# Side-chain preferences of a nanobody modelled against archaeal RNA polymerase subunit H

A proline, lying in a loop beside a tyrosine-rich strand, was the most distinctive residue of the site examined on subunit H of an archaeal DNA-directed RNA polymerase. The binder was a nanobody (VHH). Nothing was measured experimentally, and all structures and binding effects were computational predictions.

Target sequence: MSKKTTDETLTHELIPPHVVLSAEQKAKVLEKYRATETQFPKILATDPALRGLDAKAGDLIQIKRKDFTGEYHYYRMVARDD

Starting nanobody: QVQLQESGGGLVQAGGSLRLSCAASGNTLSLFNMGWYRQAPGKEREFVAAILPDGSTKYADSVKGRFTISRDNAKNTVYLQMNSLKPEDTAVYYCASRDYDYWGQGTQVTVSS

Residues were numbered sequentially along each chain, with no antibody numbering scheme. The nanobody's CDR1 loop faced the target's proline, P41, and nearby Y33 and Q39. CDR2 and the adjoining framework lay against the target's F68, T69 and Y72, while CDR3 met its R65 and Y74 to R76. Each mutant was made from the best design so far, termed the incumbent, and compared with it.

## 1. L52→R

The first edit replaced a CDR2 leucine that rested against the target's Y72. The binder's predicted hold tightened, and the mutant became the incumbent. Arginine kept the ring contact and hydrogen-bonded to the side chain and backbone of the target's T69, probably because it combines a long aliphatic stem with a polar tip. The pose also shifted: the binder's L31 reached the target's A35 and Q39, while the binder's N33 lost its hydrogen bonds to T69 and Y72.

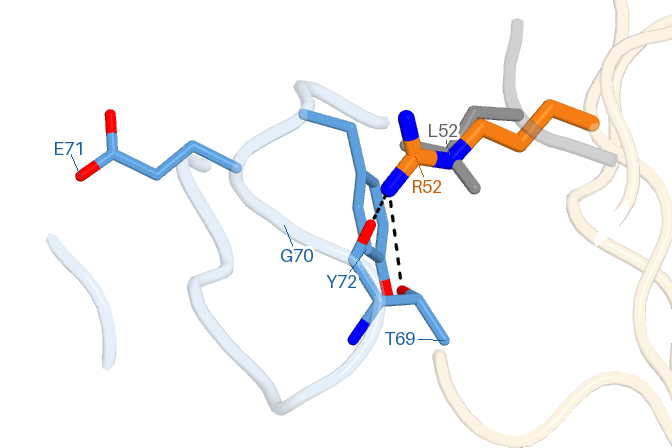
L52→R near the target's T69 and Y72, with the old side chain gray, the new one orange and target residues blue. Throughout, dashed lines are the polar contacts of just the one model drawn; the text goes by what most predictions agree on, which may be fewer bonds.

## 2. D99→E

In CDR3, D99 formed a salt bridge with the target's R65, hydrogen-bonded to Y72 and lay against Y72 and Y74. With glutamate there, predicted binding suffered greatly, and the edit was rejected. E99 retained the Y74 contact and made a backbone hydrogen bond to R76, but lost R65 and Y72. The binder's R98 also lost its salt bridge to the target's D67. The extra methylene probably carried the carboxylate out of position.

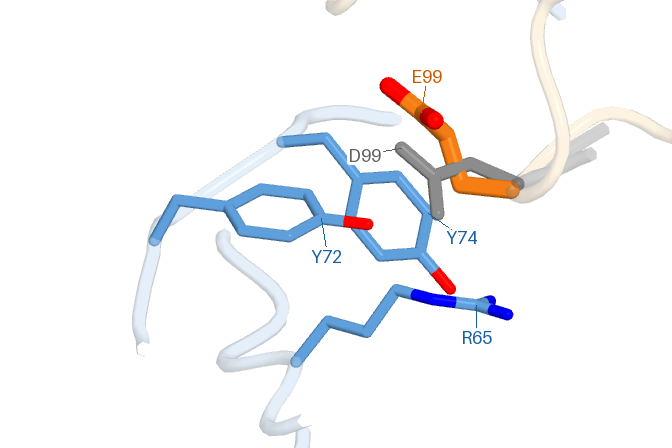
D99→E beside the target's R65, Y72 and Y74.

## 3. Y100→M

The neighbouring Y100 nestled against the target's P41, Y74, Y75 and R76 and hydrogen-bonded to the backbone of Y75. The methionine mutant performed far worse than the incumbent in the prediction and was discarded. No reliable pose emerged, which suggested that a flexible hydrophobic chain could not replace the flat ring and its hydroxyl.

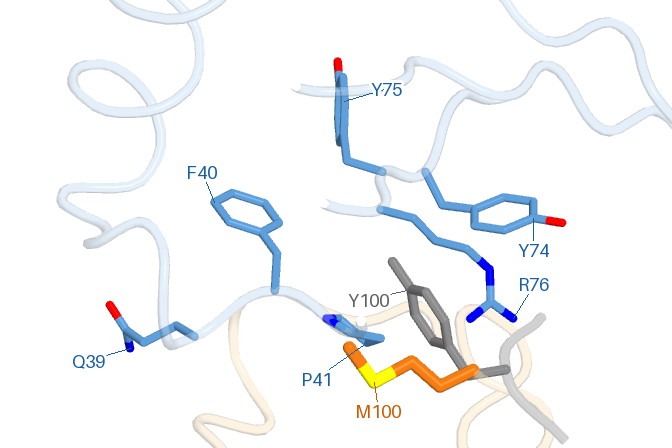
Y100→M laid onto the earlier design's pose, near the target's P41, Y74, Y75 and R76.

## 4. R52→H

Histidine replaced the arginine that hydrogen-bonded to the target's T69 and leaned on Y72. This mutant was expected to bind less avidly, so arginine stayed. H52 touched both residues and kept the bond to the T69 backbone, but lost the one to its side chain. Its shorter reach may have been responsible, and small gains in contact elsewhere did not compensate.

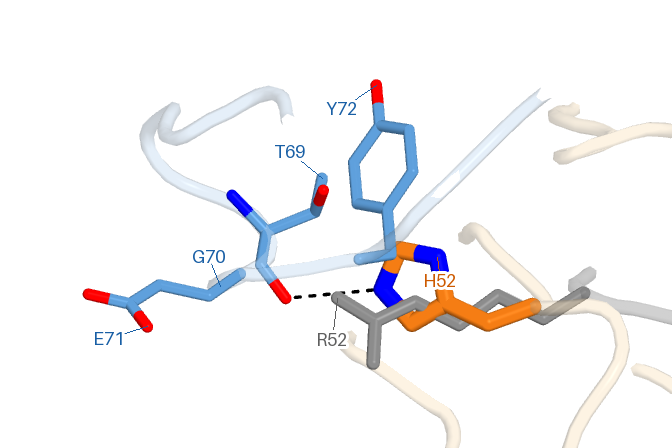
R52→H beside the target's T69 and Y72.

## 5. S30→K

S30, in CDR1, had no persistent contact with the target. With lysine in its place, the computed result was a gain over the incumbent, and the edit was carried forward. K30 hydrogen-bonded to the backbone of the target's R34. Its length apparently brought a donor to a carbonyl that serine could not reach.

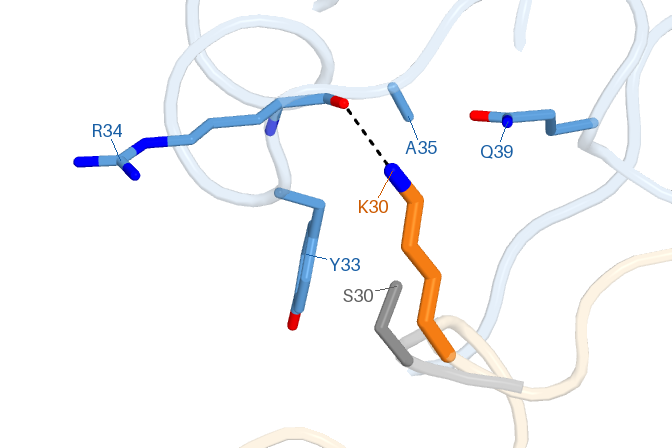
S30→K near the target's Y33, R34 and A35.

## 6. R52→I

This edit put isoleucine in place of the arginine that engaged the target's T69 backbone and Y72 ring. The modelled grip loosened, and the incumbent stood. I52 made no lasting contact. Together with leucine and histidine, it suggested that the position needed both length and hydrogen-bond donors.

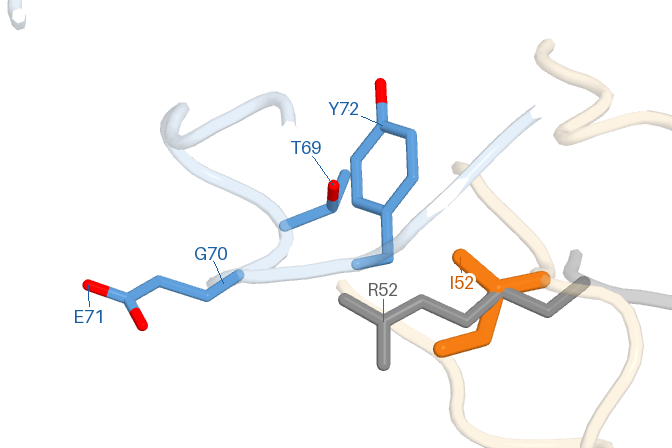
R52→I near the target's T69 and Y72.

## 7. P53→W

P53, in CDR2, sat against the target's Y33. On substitution with tryptophan, predicted binding suffered, and proline was retained. The indole touched the target's K32 as well as Y33, so lost contact did not explain the result. The large, rigid ring may have fitted awkwardly against this helix.

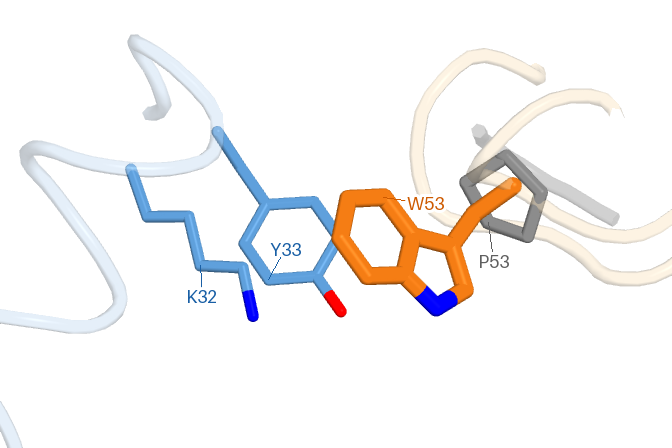
P53→W beside the target's K32 and Y33.

## 8. Y100→R

Arginine replaced the tyrosine that contacted the target's P41, Y74 and R76 and bonded to the Y75 backbone. The mutant was predicted to perform far worse than the incumbent and was dropped. The complex could not be placed with confidence. Losing the ring was the likely cause, perhaps aggravated by a positive charge near the target's R76.

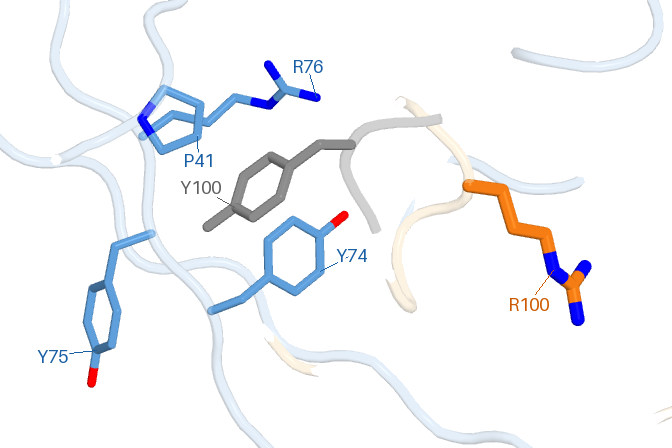
Y100→R laid onto the earlier design's pose, near the target's P41, Y74, Y75 and R76.

## 9. Y100→V

The same tyrosine, lodged among the target's P41, Y74 and R76, was changed to valine. The mutant was expected to bind far less avidly and was not kept. V100 only grazed P41 and R76, and the binder's N27 lost its hydrogen bond to the target's Q39 backbone. Valine was presumably too small to fill the site, and it had no hydroxyl to offer Y75.

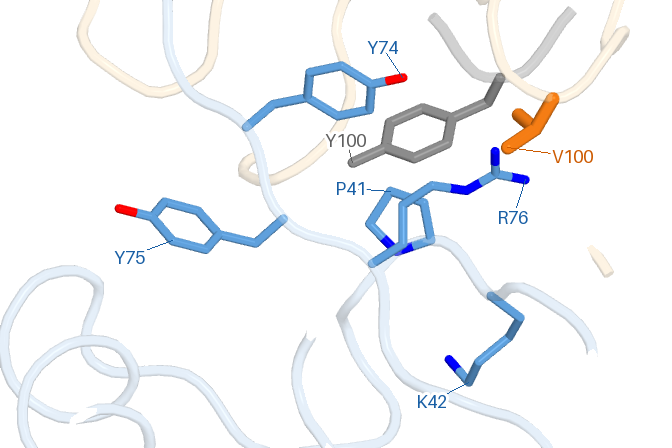
Y100→V among the target's P41, Y74, Y75 and R76.

## 10. R98→Y

R98, in CDR3, formed a salt bridge with the target's D67 but also lay near the like-charged R65. For the tyrosine mutant, the computed result was a loss, which left the incumbent in place. Y98 merely brushed R65. Relief of the repulsion apparently did not repay the lost ion pair and the introduction of a ring with little to rest on.

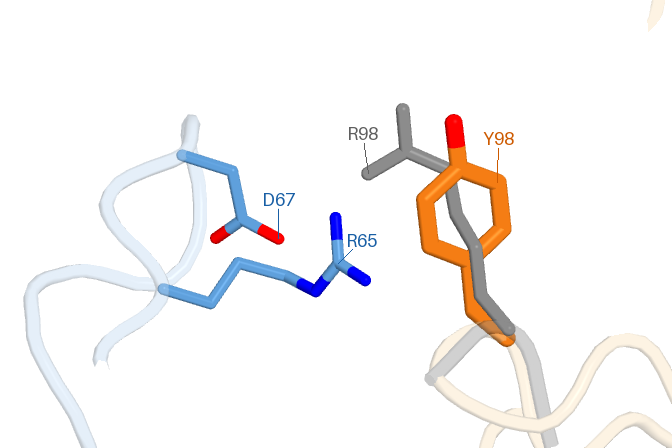
R98→Y near the target's R65 and D67.

## 11. D99→E

Glutamate was tried again, now with K30 present, in place of the aspartate that paired with the target's R65 and contacted Y72 and Y74. The predicted hold was looser, and aspartate remained. E99 lay against R65 and Y74 and made a backbone hydrogen bond to R76, but again lacked the salt bridge and the bond to Y72. The right charge seemed insufficient without the right length.

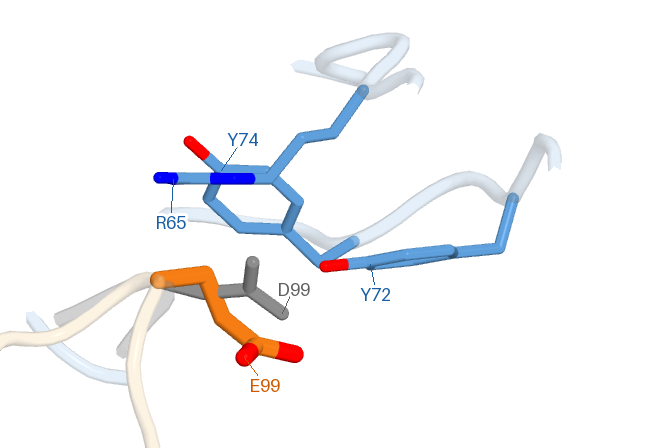
D99→E in the K30 background, beside the target's R65, Y72 and Y74.

## 12. P53→M

Methionine replaced the proline resting on the target's Y33. Modelled binding improved, and this mutant became the incumbent. M53 touched both Y33 and Y75 of the target, and the binder's N33 gained a hydrogen bond to the target's H73 backbone. A slender, flexible chain could plausibly settle against both tyrosines, whereas tryptophan had not reached Y75.

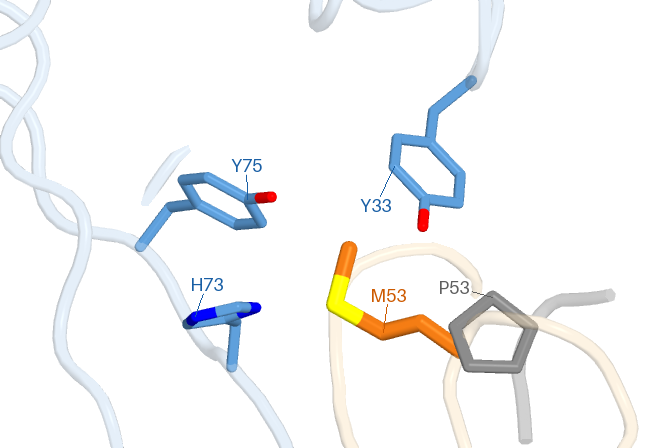
P53→M near the target's Y33, H73 and Y75.

## 13. N27→Q

N27, in CDR1, hydrogen-bonded to the backbone of the target's Q39. The glutamine mutant performed on par with the incumbent in the prediction and was not adopted. Q27 lost that bond and only skimmed the target's T38 to P41. The bond therefore seemed to contribute little, or was offset by these light contacts.

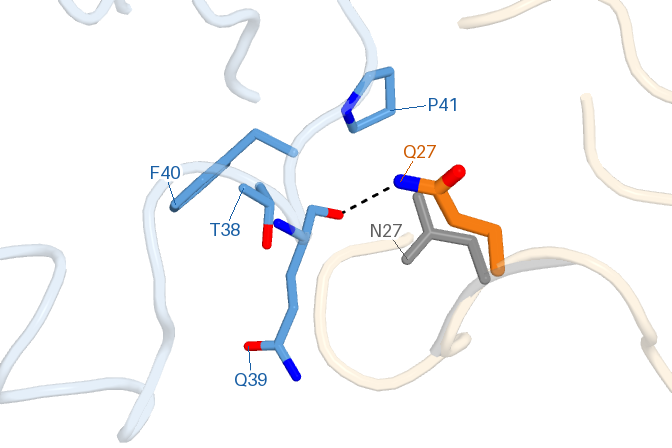
N27→Q alongside the target's T38, Q39, F40 and P41.

## 14. T28→P/R98→K

These edits replaced T28, which touched the target's Q39, and R98, which paired with its D67 close to R65. The mutant was expected to bind about as well as the incumbent, and neither edit was retained at this point. P28 still touched Q39, whereas K98 had no stable partner. Losing the salt bridge may have been balanced by losing the repulsion, or by the proline, but the effects could not be separated.

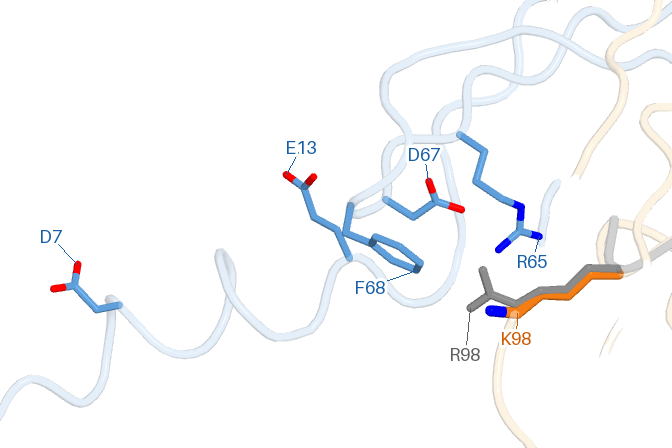
R98→K near the target's R65, D67 and F68.

## 15. M53→F

Phenylalanine replaced the methionine that contacted the target's Y33 and Y75. The computed outcome was a loss relative to the incumbent, so methionine stayed. F53 touched the same tyrosines, and the contacts alone did not explain the difference. As with tryptophan, a rigid ring may have adapted poorly to the space.

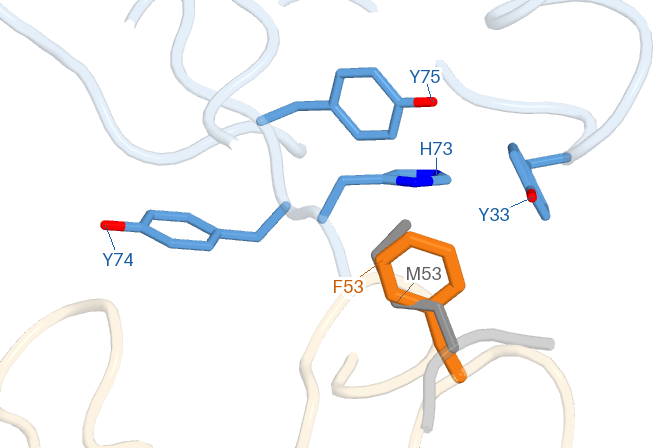
M53→F near the target's Y33 and Y75.

## 16. T28→P/F32→L

Both edits fell in CDR1, where T28 touched the target's Q39 and F32 lay on its P41. The predicted hold tightened, and both were carried forward. P28 and L32 kept their predecessors' partners, and the binder's N27 now also reached P41. A stiffer loop or a less bulky neighbour for P41 might have improved the fit, but neither edit was tested alone, so the gain belonged to the pair.

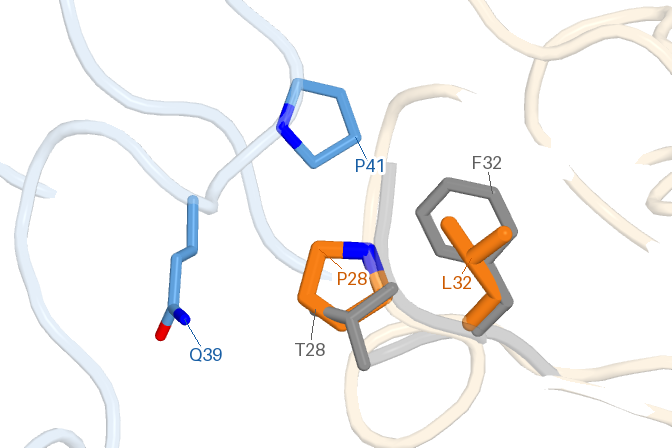
T28→P/F32→L beside the target's Q39 and P41.

## 17. L31→G

L31, in CDR1, was surrounded by the target's Y33, A35, Q39 and F40. With glycine there, predicted binding suffered severely, and the edit was rejected. G31 scarcely reached Q39 and F40. The binder's N27 also left the target's P41, and K30 lost a hydrogen bond to the target's Y33 backbone. Removing the side chain probably emptied a hydrophobic hollow and loosened the whole loop.

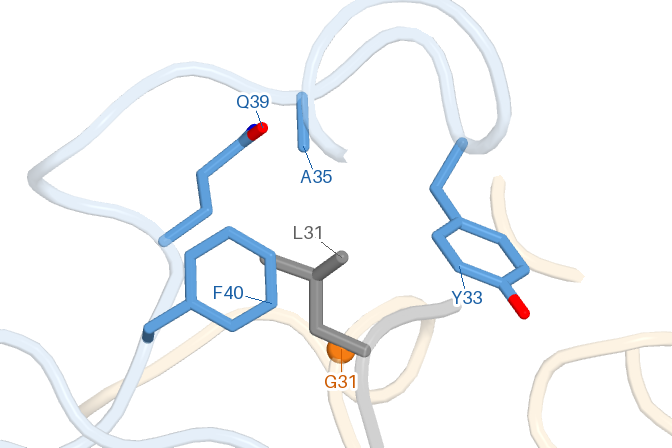
L31→G among the target's Y33, A35, Q39 and F40.

## 18. L31→F

The same leucine, held by the target's Y33, A35, Q39 and F40, was changed to phenylalanine. The mutant was predicted to perform far worse than the incumbent, and leucine was kept. F31 touched the same residues, but its neighbours came away: N27 from the target's P41, P28 from Q39 and K30 from the Y33 backbone. The ring was probably too large for the hollow and displaced the loop.

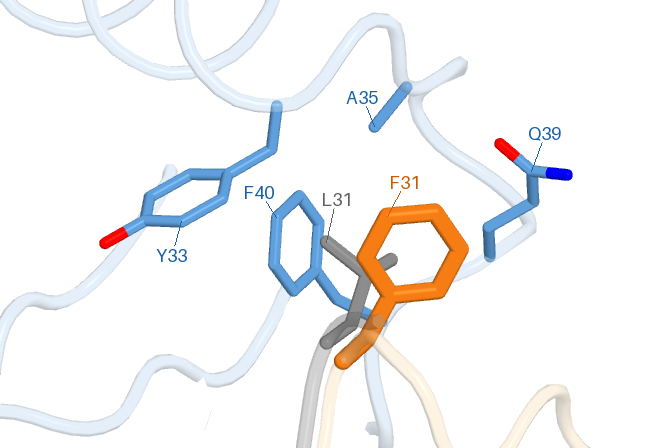
L31→F among the target's Y33, A35, Q39 and F40.

## The best design and the preferences of the site

The best design overall was mutant 16, which carried T28→P/S30→K/F32→L/L52→R/P53→M. Its interface was modelled with confidence, and it was predicted to bind far better than the starting nanobody.

Final nanobody: QVQLQESGGGLVQAGGSLRLSCAASGNPLKLLNMGWYRQAPGKEREFVAAIRMDGSTKYADSVKGRFTISRDNAKNTVYLQMNSLKPEDTAVYYCASRDYDYWGQGTQVTVSS

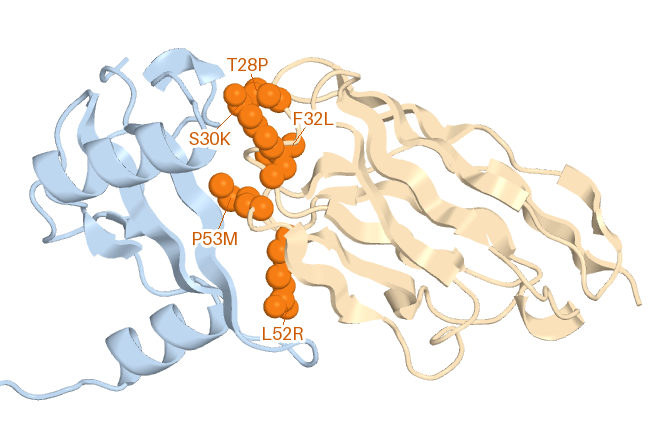
The whole final complex, with the target pale blue, the binder pale orange and the side chains that differ from the start shown as orange spheres.

The predictions placed the greatest weight on three binder residues present from the start. They favored tyrosine at 100, lying against the target's P41, Y74 and R76 and bonded to the Y75 backbone, although no other aromatic residue was tried. They favored the short aspartate at 99, paired with the target's R65 and bonded to Y72, and the medium-sized leucine at 31, fitted among the target's Y33, A35, Q39 and F40.

Around this core, the predictions favored long, flexible binder side chains: arginine at 52 for the target's T69 and Y72, lysine at 30 for the backbone of its Y33 and R34, and methionine at 53 for its Y33 and Y75. Proline at 28 and leucine at 32 were favored as a pair. Position 27 tolerated either amide, and 98 tolerated lysine when accompanied by P28.

The predictions argued against replacing the binder's Y100 with a non-aromatic residue, lengthening D99, shortening R52 or stripping away the side chain of L31. They also disfavored aromatic rings at 31, 53 and 98, even where a ring touched as much of the target as the residue it replaced.